A binder for this site on the GerMN domain-containing protein of Nocardioides sp. S5 had to cover a hydrophobic patch, built largely from leucine, valine and proline, while accommodating the charged side chains and loop backbone around it.

Target sequence: MCGCGTGQVQPVDRGVPVVLWLRGDDVLVPAPVDASCEDPSSEVVEATLRTLAAAPSTQERDRGLASALPPSARLELVATSDGLARVDVDLIDLGDPERLPFAVGQLVLSVTSAPGVDAVEMTTSGRLVEAPLPGGALADGAVTADDYAELLSGPDETADVPSDLGCPDPDPER

Starting nanobody (VHH), numbered sequentially: QVQLQESGGGLVQPGGSLRLSCAASGTTSRLGLAGWYRQAPGKERELVASIWGGTFTNYAESVEGRFTISRDNVKNTLYLQMNSLKPEDTAMYYCRDFLRNSWGQGTQVTVSS

Here is the predicted structure of the unmutated complex.
């Protein structure tokens, strides 16, 4: 089976969990993760964190995808409760400061793609980490996919990205 | 618009210490991702230290162990504690807000006997 003749890459379907990779220096692009929206939320979140901690696959790198997360980054799910995922982050080295909003965007958008996860709160060694927002402010607590949605569209719309990402809510009835 | 004002530079002998300050004004938002650069005469401006949220830091190899970056969220002020200063540290020091891509006007540090 050879798909190399077309150069085509399968777009990410709606209704699946994703991770976000950086293309160029300016846009986040979704890619599939080996998990199902039918899995428990914590298992899906752990799968996205594990995938983010790894480098993009060879196929993804061939598409020009990279990670803004430093190679030393450690990402651990601490808890999920009431739509909030708390993720412990350990960066031994900060890396390139100009890419940090994209690194945080990768984390937040990937984790909120899991079923029933609406927000992410970052900690390190039990202390809250203030999240840099794309507009230059800091968030003092939980952040959402909406806070980072502008990173899914490059400046002047240089990339096409799906308009809805991730798993549907597991229980819309309330 | 954030406005950045450095202070604390001056003349110091080798082995001495200085503490640079960078006060941010013109916004209610805190300095979230910030750093210090320096530029010696005839050289390119280089990143010396950076800090995110008060927790994660990065230092140029030439200053590691001698300089410490820190932040006071109440005063919205960035600091650079510079110890064991060497003549090679002589430069104009600038603070930068990475998120807003804003620079201060600089403060001179001169290390000379």
């Amino acid at each position: 089976m050879c798909g190399c003749g077309t150069g085509q890459v399968q777009p990410v379907d709606r209704g699946v969990p994703v991770v976000l990779w950086l293309r160029g220096d300016d846009v986040l692009v979704p890619a599939p993760v080996d998990a199902s929206c039918e899995d428990p939320s914590s298992e899906v979140v752990e799968a996205t964190l594990r995938t983010l901690a790894a480098a993009p696959s060879t196929q993804e790198r061939d598409r020009g995808l990279a990670s803004a997360l430093p190679p030393s980054a450690r990402l651990e799910l601490v808890a999920t409760s009431d739509g909030l995922a708390r993720v412990d982050v350990d960066l031994i080295d900060l890396g390139d400061p100009e890419r940090l909003p994209f690194a945080v965007g990768q984390l937040v958008l990937s984790v909120t793609s899991a079923p029933g996860v609406d927000a992410v709160e970052m900690t390190t060694s039990g202390r809250l980490v203030e999240a840099p927002l794309p507009g230059g402010a800091l968030a003092d607590g939980a952040v959402t996919a909406d806070d980072y949605a502008e990173l899914l569209s490059g400046p002047d719309e240089t990339a096409d990205v799906p308009s809805d990402l991730g798993c549907p809510d597991p229980d819309p009835e309330r | 618009q954030v406005q950045l004002q450095e202070s604390g530079g001056g003349l110091v002998q080798p082995g001495g210490s200085l503490r640079l300050s960078c006060a941010a004004s013109g916004t209610t938002s805190r300095l979230g991702l910030a750093g210090w650069y320096r530029q010696a005469p005839g050289k390119e401006r280089e990143l010396v230290a950076s800090i995110w949220g008060g927790t994660f830091t990065n230092y140029a190899e030439s200053v590691e162990g001698r300089f410490t970056i820190s932040r006071d969220n109440v005063k919205n002020t960035l600091y650079l504690q510079m110890n064991s200063l060497k003549p090679e540290d002589t430069a104009m020091y600038y603070c930068r807000d990475f998120l807003r891509n804003s620079w201060g006007q600089g403060t001179q540090v001169t290390v000379s006997s």

All structures and outcomes described here were computational predictions, not laboratory measurements. In the starting model, binder Trp52 lay against target Leu91, Leu94, Leu100, Val104, Met122, Val129 and Pro132 and hydrogen-bonded to the backbone of Glu130. Binder Arg30 and Arg96 paired with target Glu130 and Glu98, respectively. Each round mutated the best design so far, termed the parent sequence.

## Round 1: Gly32Tyr and Ser50Leu

The Gly32Tyr and Ser50Leu variant was predicted to be a far weaker binder than the parent sequence. Gly32 in CDR1 had grazed target Leu138, and Ser50 in CDR2 target Leu94 and Pro97. The variant could not be placed reliably, so neither enlargement could be singled out.

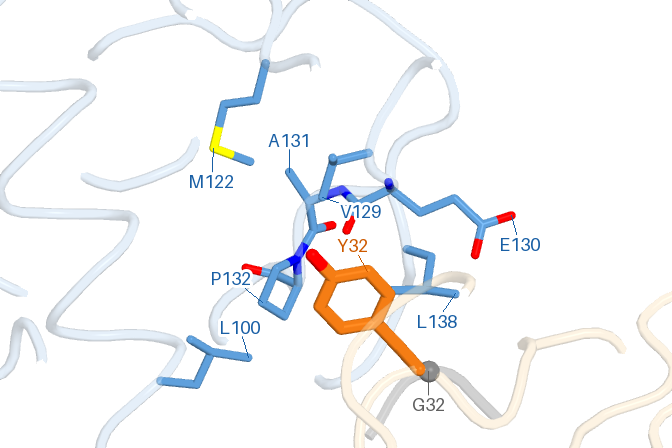
Gly32Tyr laid onto the parent's pose (old side chain gray, new orange), with target residues including Glu130, Pro132 and Leu138 in blue. Only one of the repeated predictions is pictured each time, with dashes for its possible hydrogen bonds; the text goes by what most predictions agree on, which may be fewer bonds.

## Round 2: Gly53Pro and Thr55Val

Under Gly53Pro and Thr55Val, predicted affinity fell sharply. In CDR2, Gly53 had brushed target Glu130, while Thr55 rested on target Thr124. No dependable binding mode remained; proline may have strained the loop, although it was not tested alone.

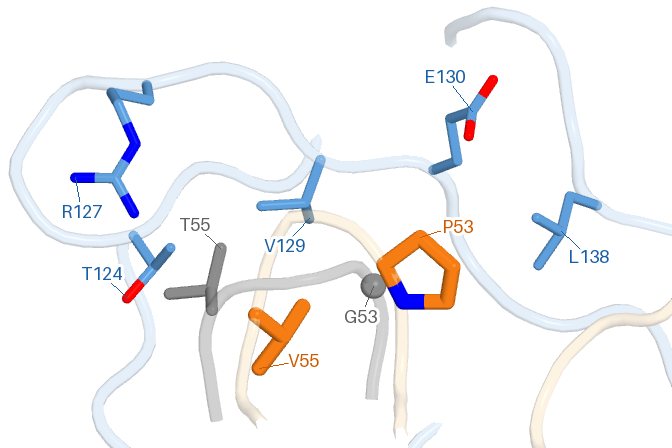
Gly53Pro and Thr55Val with target Thr124, Arg127 and Glu130.

## Round 3: Gly32Leu

With Gly32Leu, the design ranked far below the parent sequence in modelled binding. Glycine had scarcely reached target Leu138, and leucine yielded no trustworthy complex. In this background the larger side chain was apparently not accommodated.

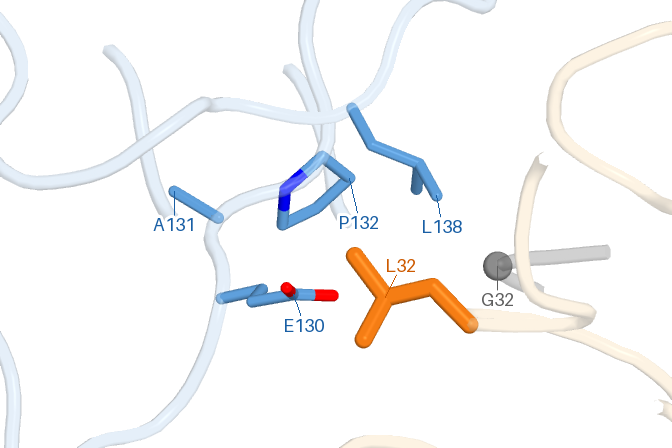
Gly32Leu with target Glu130, Pro132 and Leu138.

## Round 4: Thr55Ile and Phe98Ile

Next came Thr55Ile and Phe98Ile, which helped predicted binding. Ile55 kept threonine's contact with target Thr124 and also reached Arg127. In CDR3, Ile98 lay against target Pro97 and Glu98 as phenylalanine had, while elsewhere binder Asn58 gained contact with target Leu94. The added packing may have contributed, but neither mutation was isolated. Both were carried forward.

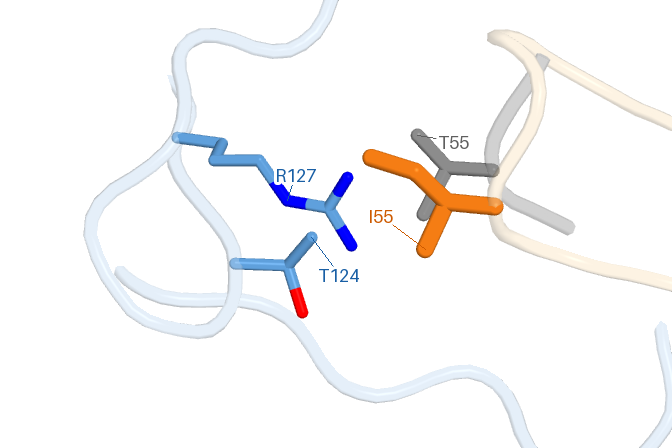
Thr55Ile with target Thr124 and Arg127.

## Round 5: Leu99Val

The Leu99Val variant was computed to be a weaker binder. Leu99 in CDR3 had touched target Pro101, Pro132 and Gly136, whereas valine retained only Gly136. The shorter side chain probably could not reach the nonpolar proline rings, and leucine was kept.

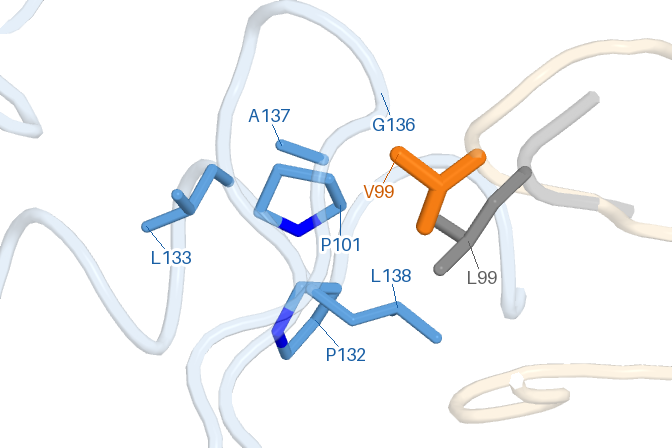
Leu99Val with target Pro101, Pro132 and Gly136.

## Round 6: Trp52Phe and Arg96Phe

Under Trp52Phe and Arg96Phe, expected affinity dropped steeply, and no reliable complex emerged. At CDR2 position 52, phenylalanine offered less surface for the hydrophobic patch and lacked the indole NH suited to bonding with the backbone of target Glu130. At CDR3 position 96, it removed the charge that had paired with target Glu98. Either loss could have mattered.

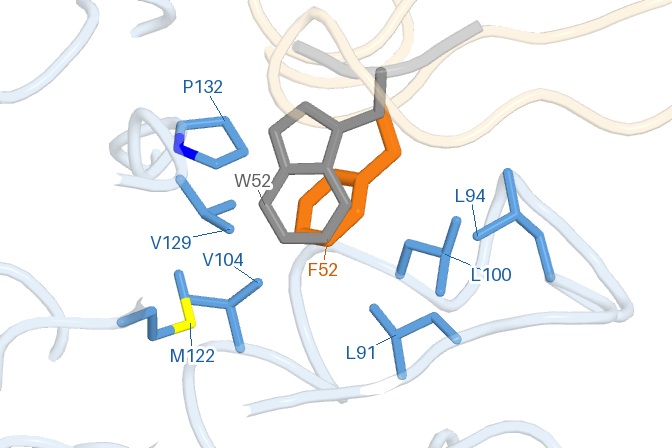
Trp52Phe with target Leu91, Leu94, Met122 and Val129.

## Round 7: Ile55Gln and Phe56His

With Ile55Gln and Phe56His, the design ranked alongside the parent sequence in predicted binding and was not adopted. Gln55 kept target Thr124 but lost Arg127. In CDR2, His56 retained the phenylalanine's contacts with target Leu91 and Thr124 but gave up Val89, Asp90, Leu94 and Val129. Its new hydrogen bond to the backbone of target Leu91 may have offset the reduced packing.

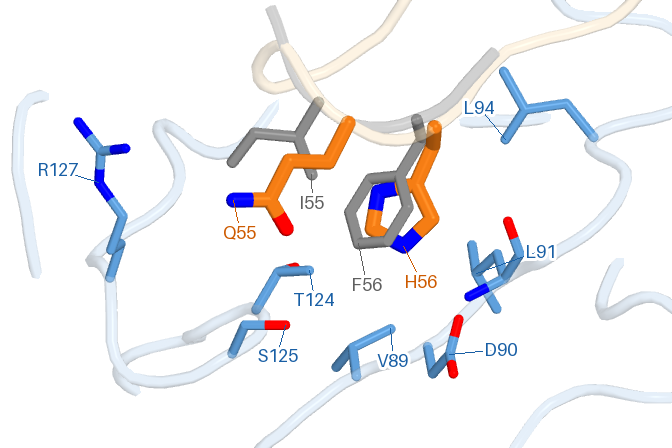
Ile55Gln and Phe56His with target Leu91, Thr124 and Arg127.

## Round 8: Leu33Tyr and Asn58Ser

The next pair, Leu33Tyr and Asn58Ser, severely hurt modelled binding. Leu33 in CDR1 had covered target Pro97 and Leu100, while Asn58 in CDR2 touched target Leu94 and hydrogen-bonded to the Gly95 backbone. Tyrosine may have been too bulky or serine too short, but the variant's placement was too uncertain to tell.

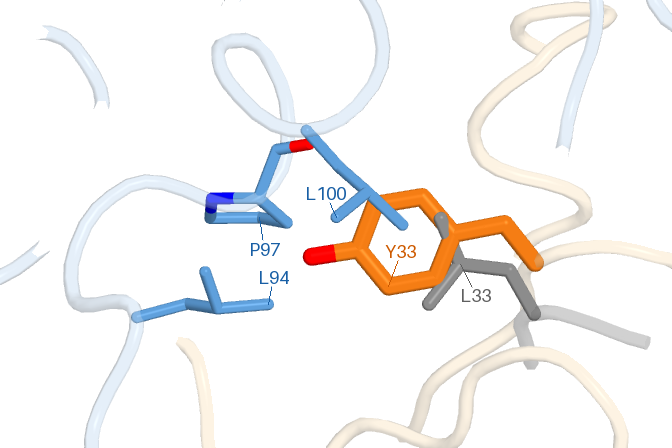
Leu33Tyr with target Leu94, Pro97 and Leu100.

## Round 9: Gly32Leu and Leu99Lys

The variant carrying Gly32Leu and Leu99Lys was predicted to bind far more weakly and had no well-defined orientation. Lysine put a charge where leucine had met target Pro101, Pro132 and Gly136. However, Gly32Leu, near target Leu138, had already been costly alone, so lysine's share was unclear.

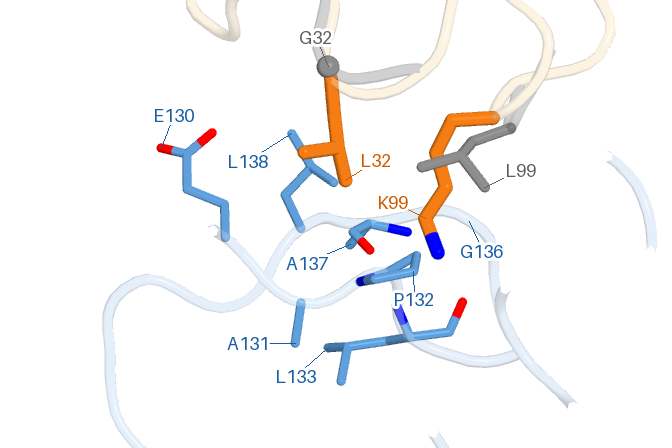
Gly32Leu and Leu99Lys laid onto the parent's pose, with target Pro132, Gly136 and Leu138.

## Round 10: Phe56Asn and Leu99Tyr

Under Phe56Asn and Leu99Tyr, computed affinity fell heavily. Asparagine removed the ring lying against target Leu91, Thr124 and Val129, and tyrosine added bulk at a position facing target Pro101 and Pro132. Without a credible complex, lost packing and crowding both remained possible causes.

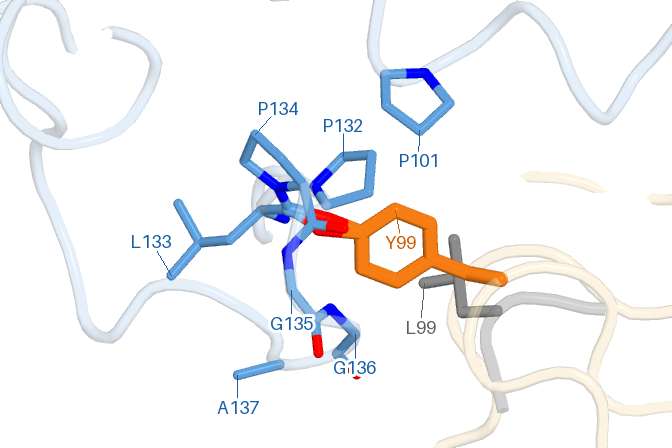
Leu99Tyr with target Pro101, Pro132 and Gly136.

## Round 11: Arg96Ser and Leu99Trp

With Arg96Ser and Leu99Trp, predicted binding ranked far below that of the parent sequence. Serine could not replace the salt bridge to target Glu98, and tryptophan may have overfilled leucine's place beside target Pro132. The model gave no secure arrangement to distinguish these effects.

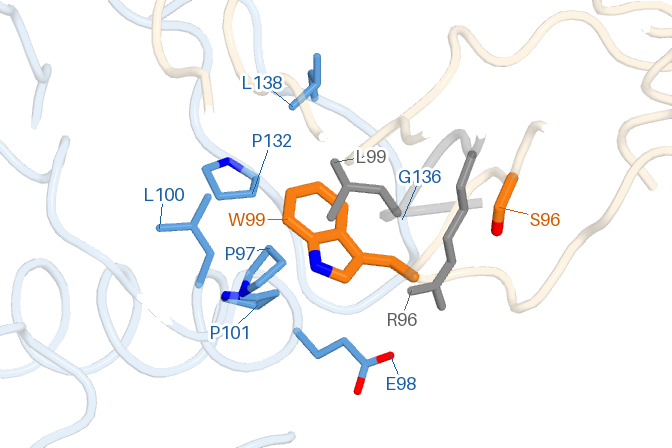
Arg96Ser and Leu99Trp with target Glu98, Pro101 and Pro132.

## Round 12: Ser29Asp and Gly53Asp

Ser29Asp and Gly53Asp followed, and they greatly helped predicted binding. Neither original residue had made a persistent contact, nor did Asp29 in CDR1. Asp53 formed a salt bridge with target Arg127, hydrogen-bonded to it through its own backbone and leaned on target Val129, despite the nearby like charge of Glu130.

Binder Thr57 also gained a backbone-to-backbone hydrogen bond with target Leu94. Binder Asn58 exchanged its hydrogen bond to target Gly95 for one to Asp93, and binder Phe56 lost target Val89. These shifts suggested that CDR2 had settled into a better position, although the credit could not be divided. Both mutations entered the parent sequence.

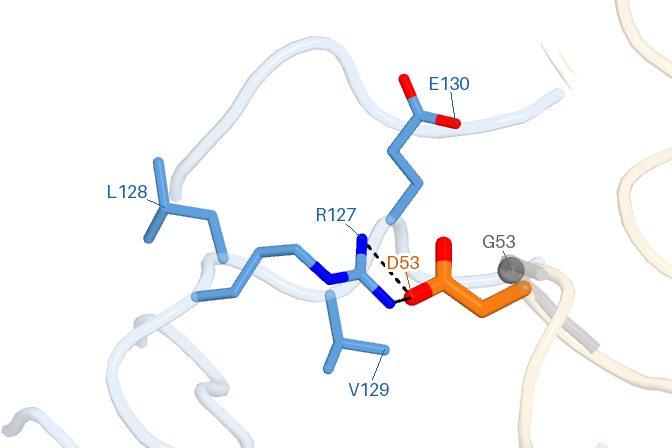
Gly53Asp with target Arg127, Val129 and Glu130.

## Round 13: Gly32Leu

As a variant of the new parent sequence, Gly32Leu was predicted to be a stronger binder, and it was retained. Where glycine had only skimmed target Leu138, leucine nestled against Glu130, Pro132 and Leu138. Binder Asp29 now reached target Leu138, while binder Asp53 lost its salt bridge and came against target Glu130. The contrast with round 3 suggested that the intervening mutations had allowed a fit with room for leucine.

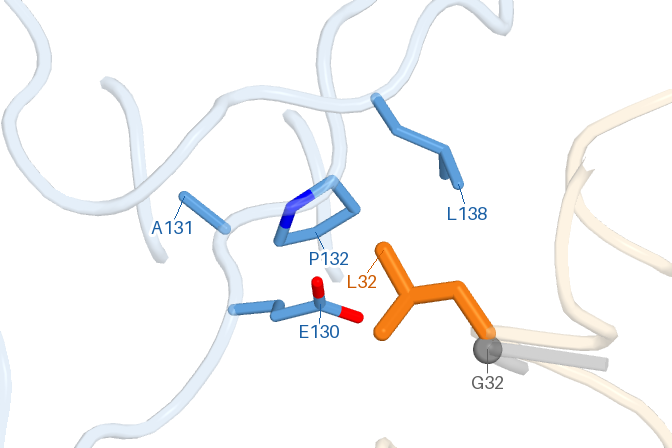
Gly32Leu with target Glu130, Pro132 and Leu138.

## Round 14: Ile55Asn

Under Ile55Asn, modelled affinity declined sharply. Both residues touched target Thr124, so the contacts did not explain the loss. Polarity alone seemed an insufficient reason, because glutamine had been tolerated alongside His56 in round 7.

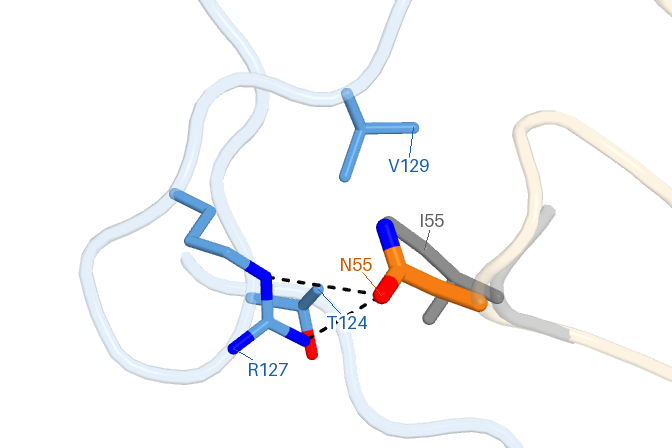
Ile55Asn with target Thr124, Arg127 and Val129.

## Round 15: Phe56Tyr

With Phe56Tyr, the design ranked below the parent sequence in expected binding. Tyrosine preserved contact with target Leu91, Thr124 and Val129, added Leu94 and hydrogen-bonded to the Val89 backbone. These gains did not account for the result; removing water from the hydroxyl may have cost more than the bond returned.

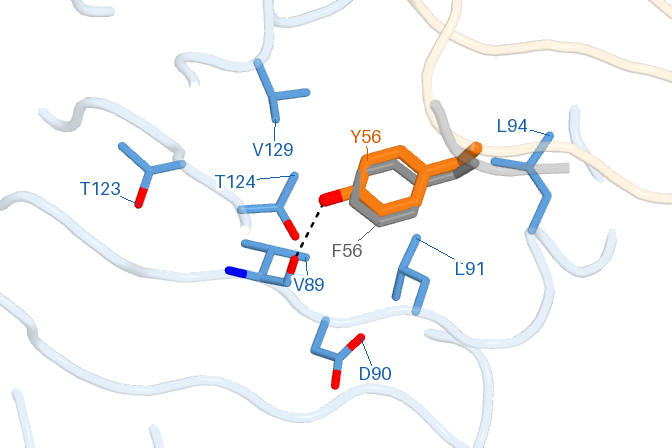
Phe56Tyr with target Val89, Leu91 and Leu94.

## Round 16: Arg30Lys

The next mutation, Arg30Lys, left predicted binding essentially unchanged. Lysine maintained the salt bridge from CDR1 to target Glu130, suggesting that either positive side chain could serve. The parent sequence kept arginine.

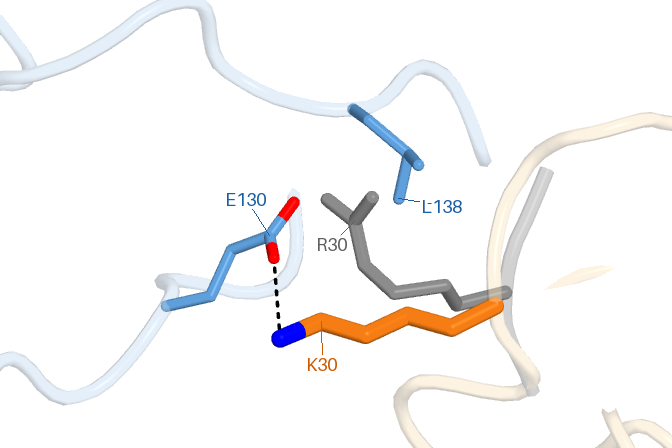
Arg30Lys with target Glu130 and Leu138.

## Round 17: Trp52Leu and Leu99Phe

The Trp52Leu and Leu99Phe variant was computed to be a far weaker binder and could not be positioned with confidence. Leucine lacked both tryptophan's breadth and its side-chain donor for the backbone of target Glu130. Phenylalanine may also have crowded target Pro132 and Gly136.

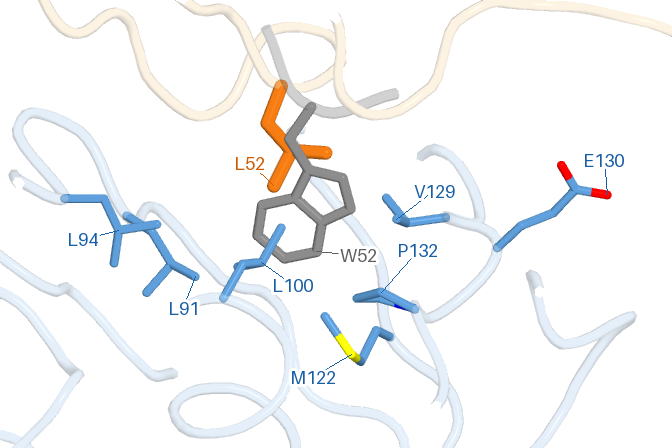
Trp52Leu with target Leu91, Leu94, Val129 and Glu130.

## The resulting interface

The best design was that of round 13, combining Ser29Asp, Gly32Leu, Gly53Asp, Thr55Ile and Phe98Ile. It had a confidently modelled interface and was predicted to bind far better than the start.

Final sequence: QVQLQESGGGLVQPGGSLRLSCAASGTTDRLLLAGWYRQAPGKERELVASIWDGIFTNYAESVEGRFTISRDNVKNTLYLQMNSLKPEDTAMYYCRDILRNSWGQGTQVTVSS

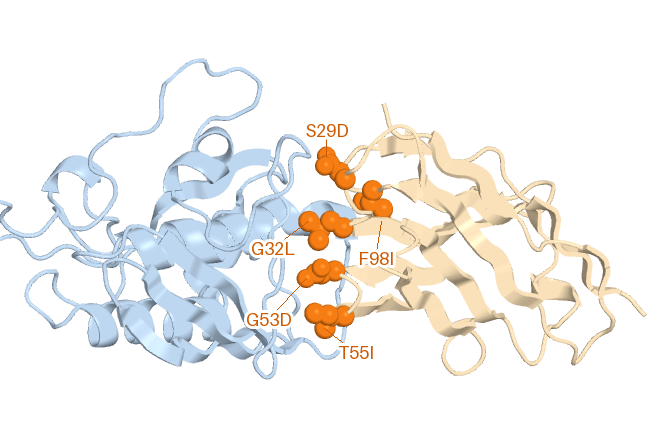
The final complex, with the target pale blue, the binder pale orange and side chains differing from the start as orange spheres.

The predictions favored a binder with Trp52 on the hydrophobic patch, supported by Phe56 and by aliphatic side chains at positions 33, 55, 98 and 99. Around this core lay positive charges at 30 and 96, facing target Glu130 and Glu98, and hydrogen bonds from binder Thr57 and Asn58 to target Leu94 and Asp93. Aspartates at 29 and 53 were favored as a pair, and leucine at 32 only in a background containing them.

The predictions disfavored valine at 99, asparagine at 55 and tyrosine at 56. Replacing Trp52 or Arg96, or placing an aromatic residue at 33 or 99, also appeared unfavorable, although that evidence came only from paired mutations.